# Substitutions in a minibinder against a Pleosporales BTB domain-containing protein

The starting design was a 75-residue minibinder that set two helices and two strands against a BTB domain-containing protein from Pleosporales.

Target sequence: MSPKSLKGSIDLSADDSSAVSALMQYCYQLDYTDHLVGLDDDAPQEITLRSHVDVFMLAERYGVSGLKKIALQKFEDFATMVLMVDGNEEQMRHAIRAMYSPSRRANVDDLRQVAVKLCANHVQAFIHDTGKTMALVYELMDEMPEFRAELFEEMASRWR

Starting design: MSERLIELLRRIKELEIKYRGKIIFDKARGNKFALIDENGNIYPLPDDLAEAFREYWRALKEARREEERRERRRR

Backbone model:
């Protein structure tokens, strides 16, 4: 079965090519593959955390709820890894900037909720720590008032 | 609540301090998590650190499923 949703009725020329590729894979396979995750060295290019954000936004814009759910799950898995390991702060920064960008063209509330909860876990565990994860969180809060407000609300809900 | 998740994160940090290393993602064949020490030597995750890491992932997935059930009921 060929991906029929991409022929003749949808203009994707303005959309990210990586996200379009994932949409095509989903239409054929009901998943987009592990080689786009960046955890498998068989992939021709490194998959970034931002890539899953782009797939989520594309899926939301075009109403592909199954792809949106898969992208959210892959984002959470990869973001969990990014926050746990050293040296990947730039990936989280780029992903969070994308979901809080004024120029985004999708409802990203589900993505933001996941990102905020993951960051809140680290804040709660390490608020007195001067490590790289806390520095990243402070930087993002300073840069994006909406992220700061949502993170504060999540932390407040935990202290009750 | 996320008390379990916070405890697991702190335990992972304590174990990194114990082993004087940091968890990295080794892109060598298998794309495996590993420990890099202060001298740059790379080792497989010690058993206790690997278990704490897996427990955090399991707990996180469980918390997400519970939250999704709550959100479906509100809609």
């Amino acid at each position: 079965m060929s991906p029929k949703s991409l022929k003749g009725s949808i203009d994707l020329s303005a959309d990210d090519s990586s996200a379009v590729s994932a949409l095509m894979q989903y239409c054929y396979q009901l998943d987009y593959t592990d080689h786009l995750v960046g955890l498998d060295d068989d992939a021709p290019q490194e998959i970034t955390l931002r890539s899953h954000v782009d797939v989520f936004m594309l899926a939301e814009r075009y109403g592909v709820s199954g792809l949106k759910k898969i992208a959210l799950q892959k984002f959470e898995d990869f973001a969990t890894m990014v926050l746990m390991v050293d040296g990947n702060e730039e990936q989280m920064r780029h992903a969070i900037r994308a979901m809080y960008s004024p120029s985004r063209r999708a409802n990203v509330d589900d993505l933001r909720q996941v990102a905020v909860k993951l960051c809140a876990n680290h804040v709660q565990a390490f608020i007195h720590d001067t490590g790289k994860t806390m520095a990243l969180v402070y930087e993002l809060m300073d840069e994006m008032p909406e992220f700061r407000a949502e993170l504060f609300e999540e932390m407040a809900s935990r202290w009750r | 609540m996320s008390e379990r998740l916070i405890e697991l994160l702190r335990r992972i940090k304590e174990l990194e301090i114990k082993y004087r290393g940091k968890i990295i993602f080794d892109k060598a064949r298998g794309n495996k998590f590993a420990l890099i020490d202060e001298n740059g030597n790379i080792y497989p995750l010690p058993d206790d650190l690997a278990e704490a890491f897996r427990e955090y992932w399991r707990a996180l997935k469980e918390a997400r499923r519970e939250e999704e059930r709550r959100e479906r009921r509100r809609r």

On the binder's first helix, Ile6, Leu9, Arg10 and Lys13 lay along the target segment from Asn121 to Phe126. On the second, Phe53, Tyr56, Trp57 and Leu60 covered the surface around target Thr80, Met81 and Met84, while Lys61, Arg64 and Glu67 formed salt bridges. The strands reached target loops at Leu39, Val85 and Asp86.

Structures and outcomes alike were inferred from computed predictions, and none was measured. Each step was compared with the incumbent, the best design up to that point.

## 1. Glu67Val

Glu67Val lowered predicted affinity. Glu67, on the binder's second helix, had formed a salt bridge with target Lys117, which valine cannot make. That loss may explain the decline, although the variant could not be placed reliably on the target.

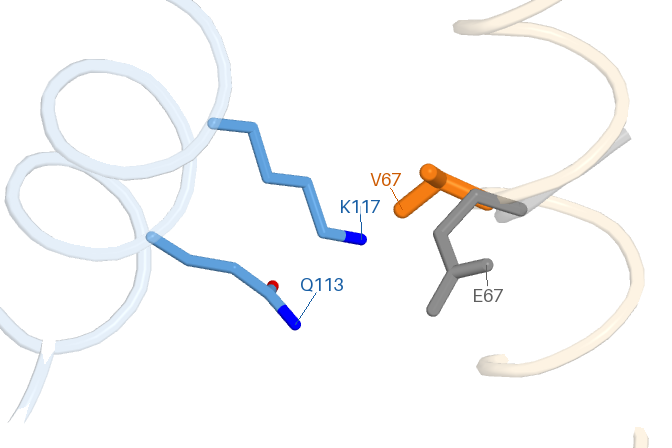
Glu67Val overlaid on the earlier pose near target Gln113 and Lys117, with the old side chain gray, the new one orange and target residues blue. Dashes in these pictures mark polar contacts in a single prediction; some don't hold up in repeat predictions, and the text doesn't count them.

## 2. Lys22Asn

Lys22Asn left the modelled interaction about as strong as before. The first-strand lysine had paired with target Asp86, whereas the shorter, neutral asparagine only grazed it. This salt bridge apparently contributed little.

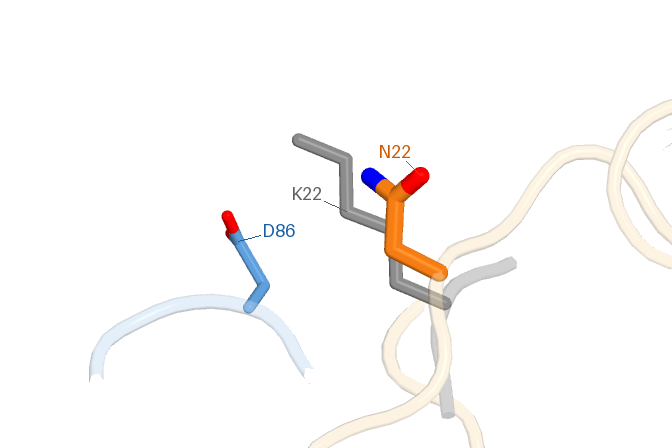
Lys22Asn beside target Asp86.

## 3. Asn31Trp

The calculation was essentially indifferent to Asn31Trp. The second-strand asparagine had rested against target Leu39. The variant's pose was too uncertain to show how the much larger ring was accommodated.

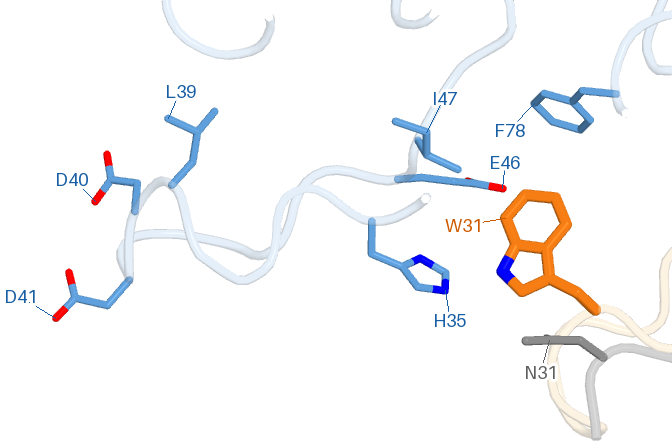
Asn31Trp with target residues including Leu39, Asp40, Glu46 and Phe78.

## 4. Lys22Arg

With Lys22Arg, predicted affinity held steady. Arginine preserved both the packing and the salt bridge with target Asp86, as might be expected of another long, positive side chain. The starting design remained the incumbent.

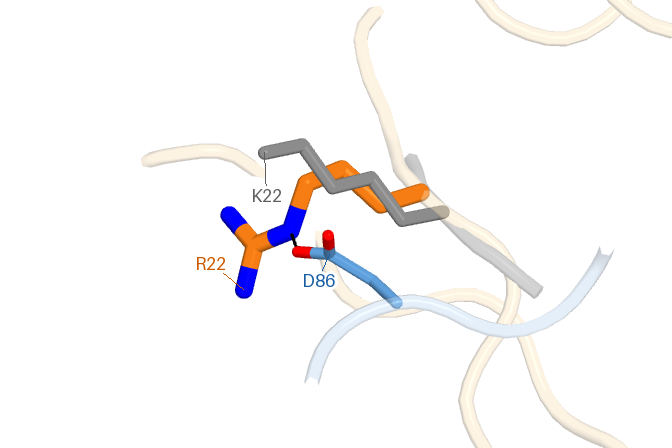
Lys22Arg beside target Asp86.

## 5. Phe53Ile

Phe53Ile raised predicted affinity sharply and was carried forward. Both side chains contacted target Met84 from the second helix, but elsewhere binder Phe25 gained contacts with target Phe78, Val85 and Asn88. The smaller, branched isoleucine may have kept the local hydrophobic contact while letting the first strand settle against the target.

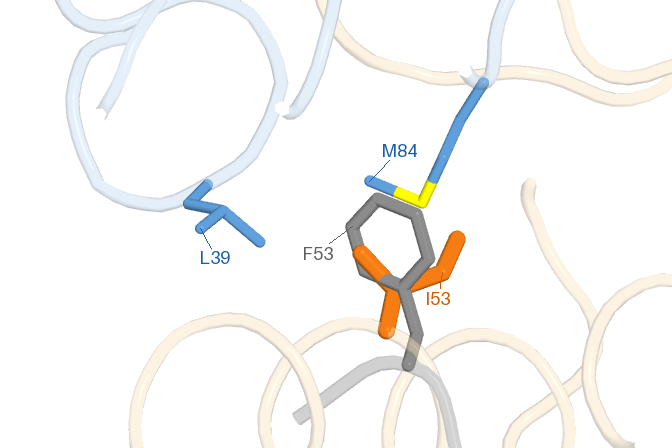
Phe53Ile with target Leu39 and Met84.

## 6. Leu9Glu

The modelled interaction became far weaker with Leu9Glu. The first-helix leucine had nestled among target Asn121, His122, Ala125 and Phe126. Glutamate instead met target Met84 in a shifted pose, and binder Ile6 lost its contacts with target Asn121, Gln124 and Ala125.

New contacts from the second helix, including a hydrogen bond between binder Glu68 and target Gln73, did not compensate. The leucine's site probably required a nonpolar side chain, making a charge costly to bury there.

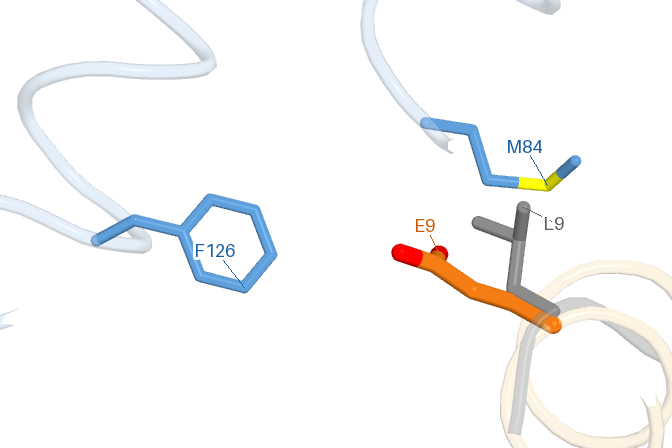
Leu9Glu near target Met84 and Phe126, with the old binder overlaid on the new pose.

## 7. Arg64Trp

Arg64Trp was strongly disfavored by the calculation. The second-helix arginine had lain against target Glu76 and formed a salt bridge with it. No dependable pose emerged for the variant, but a bulky, neutral ring would plausibly be a poor partner for this acidic surface.

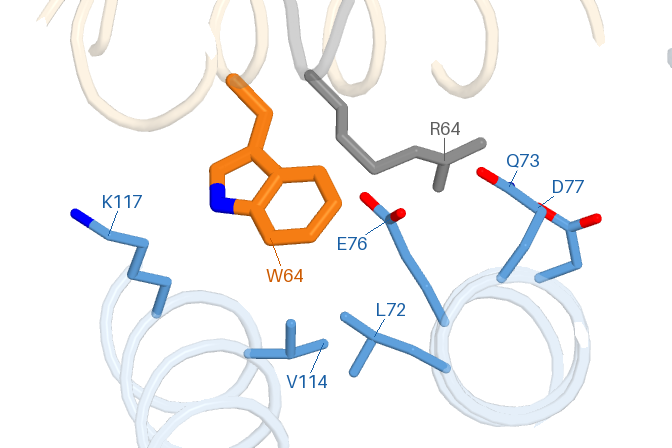
Arg64Trp with target residues including Gln73, Glu76 and Asp77.

## 8. Arg10Glu

Predicted affinity fell steeply with Arg10Glu. From the first helix, arginine had hydrogen-bonded to the backbone of target Gln124 and Ala125. Glutamate cannot donate such bonds, and its charge is ill suited to backbone carbonyls. This was a likely cause, though the variant's placement was uncertain.

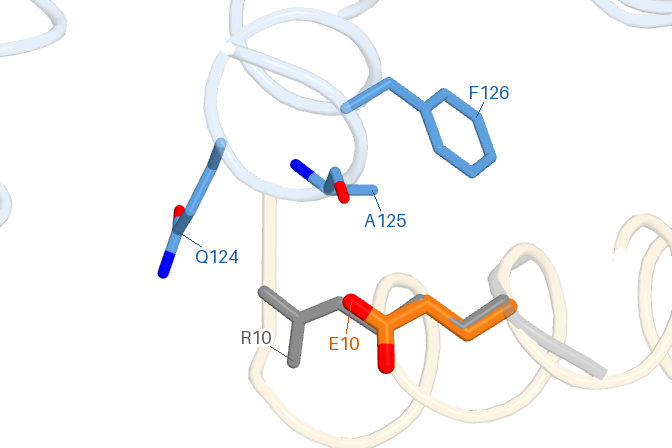
Arg10Glu overlaid on the earlier pose beside target Gln124, Ala125 and Phe126.

## 9. Arg72Glu

Arg72Glu made no appreciable difference to predicted affinity. Neither residue held a consistent target contact from this position late in the second helix, which probably explained why the charge reversal was tolerated.

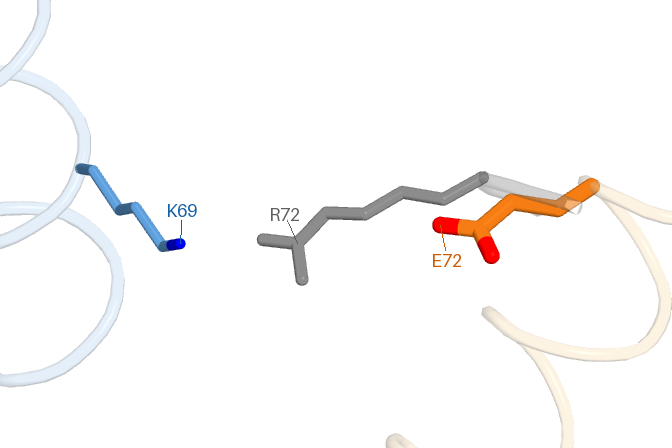
Arg72Glu with target Lys69.

## 10. Lys22Arg

Lys22Arg, now in the design carrying Ile53, again left the modelled interaction at similar strength. The incumbent's lysine touched target Asp86 without a salt bridge, and arginine added one. As in the earlier steps, this pairing seemed to matter little, and lysine was retained.

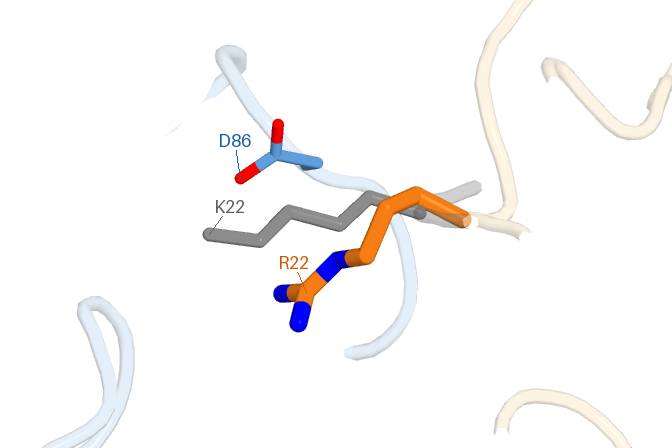
Lys22Arg next to target Asp86.

## 11. Lys32Arg

The calculation disfavored Lys32Arg. The second-strand lysine had only brushed target Val37 and Asp42, and arginine made no lasting contact. Such marginal contacts did not explain the decline.

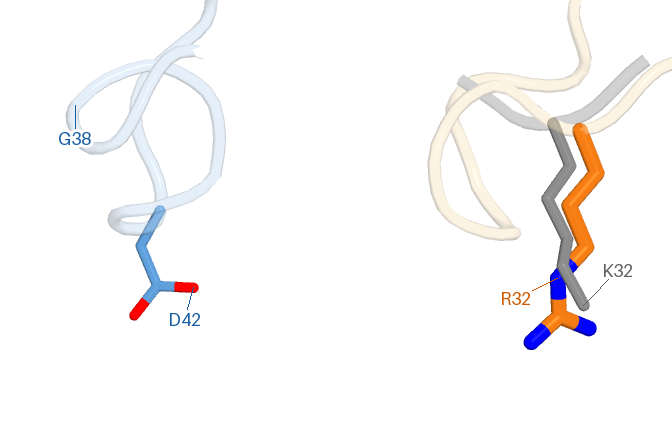
Lys32Arg with target Gly38 and Asp42.

## 12. Leu9His

Leu9His caused a large fall in predicted affinity. Like glutamate, histidine left the site formed by target Asn121, His122, Ala125 and Phe126 for target Met84, and binder Ile6 again lost its contacts. In the shifted pose, binder Phe25 reached target Gln91 and binder Asn31 hydrogen-bonded to target Glu46, without offsetting the loss. Because histidine is largely uncharged, the two results suggested a need for leucine's shape and hydrophobicity, beyond the mere absence of charge.

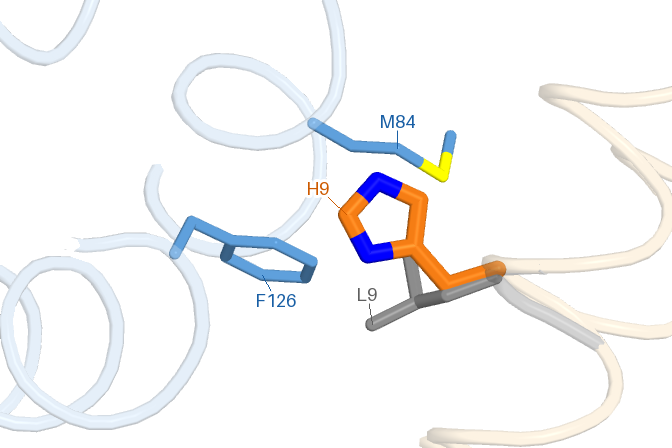
Leu9His near target Met84 and Phe126, with the old binder overlaid on the new pose.

## 13. Asn31Tyr

Asn31Tyr was neither favored nor disfavored by the calculation. Asparagine had skimmed target Val37 and Gln45, and tyrosine made similarly faint contact with target Gln45 and Met81. Together with the tryptophan result, this implied that an aromatic ring had little to gain here.

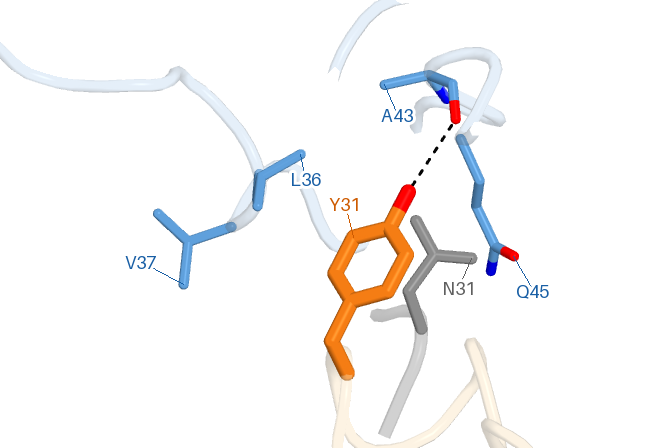
Asn31Tyr with target Leu36, Val37, Ala43 and Gln45.

## 14. Phe33Leu

Phe33Leu strengthened the modelled interaction and joined Ile53 in the incumbent. On the second strand, phenylalanine had contacted target Leu39, Met81 and Val85; leucine kept Leu39 and Met81 but gave up Val85. A smaller aliphatic group may have fitted this nonpolar surface more easily, although the contacts alone did not account for the gain.

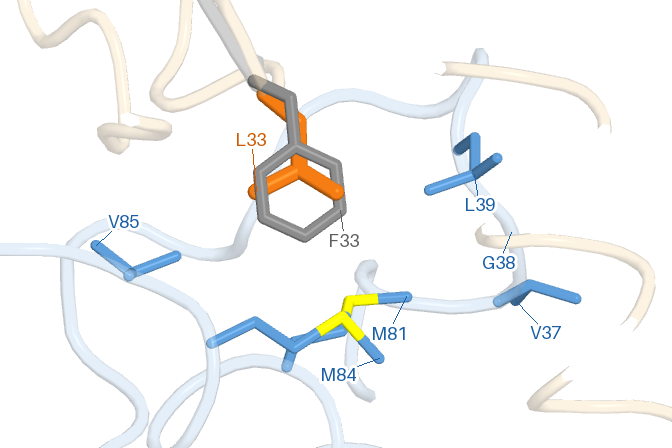
Phe33Leu with target residues including Leu39, Met81, Met84 and Val85.

## 15. Gly30Trp

Predicted affinity stayed level with Gly30Trp, so the incumbent kept glycine. This binder loop residue had formed a main-chain hydrogen bond with the backbone of target Ala43, whereas tryptophan leaned against target Pro44. The two interactions may have been of similar worth.

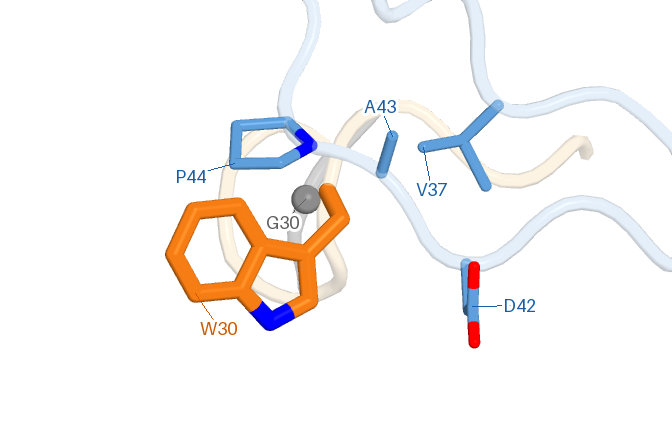
Gly30Trp with target Val37, Asp42, Ala43 and Pro44.

## 16. Leu60Gln

Leu60Gln was favored by the calculation and was retained. The second-helix leucine had contacted target Thr80 and Leu118. Glutamine stayed against Thr80 and hydrogen-bonded to target Glu76, suggesting that an amide suited the acidic edge of this surface.

Elsewhere, binder Arg64 gained contact with target Gln73 and a salt bridge to target Asp77, and binder Leu33 reached target Met84. Binder Ile6 lost contact with target Asn121.

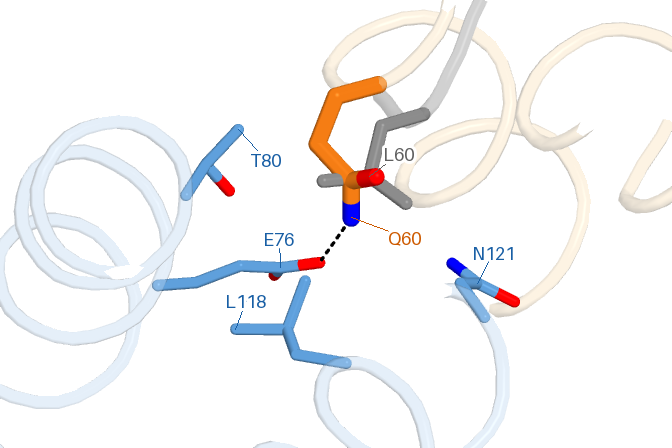
Leu60Gln with target Glu76, Thr80, Leu118 and Asn121.

## The final design and the target's preferences

The best design was Phe33Leu + Phe53Ile + Leu60Gln. Its interface was modelled with confidence, and its predicted affinity was far above that of the start.

Final design: MSERLIELLRRIKELEIKYRGKIIFDKARGNKLALIDENGNIYPLPDDLAEAIREYWRAQKEARREEERRERRRR

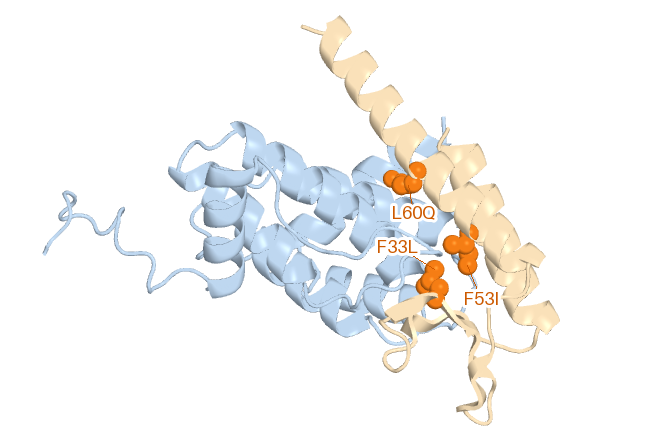
The final complex, with the target pale blue, the binder pale orange and the side chains that differ from the start as orange spheres.

The predictions favored a hydrophobic center over target Leu39, Met81, Met84 and Val85. Medium-sized aliphatic side chains were preferred to phenylalanine at binder positions 33 and 53, alongside the aromatic contacts of binder Phe25, Tyr56 and Trp57.

Around target Ala125, they favored a nonpolar leucine at binder position 9 and a hydrogen-bond-donating arginine at 10. Opposite target Glu76 and Asp77, they favored glutamine at binder position 60 and a positive arginine at 64, while target Lys117 was better matched by glutamate than valine at 67.

The substitutions tried at binder positions 22, 30, 31 and 72 offered no predicted gain. By the same calculations, the changes to avoid were polar residues at 9, charge reversal at 10, arginine at 32, and hydrophobic replacements for the salt-bridging residues at 64 and 67.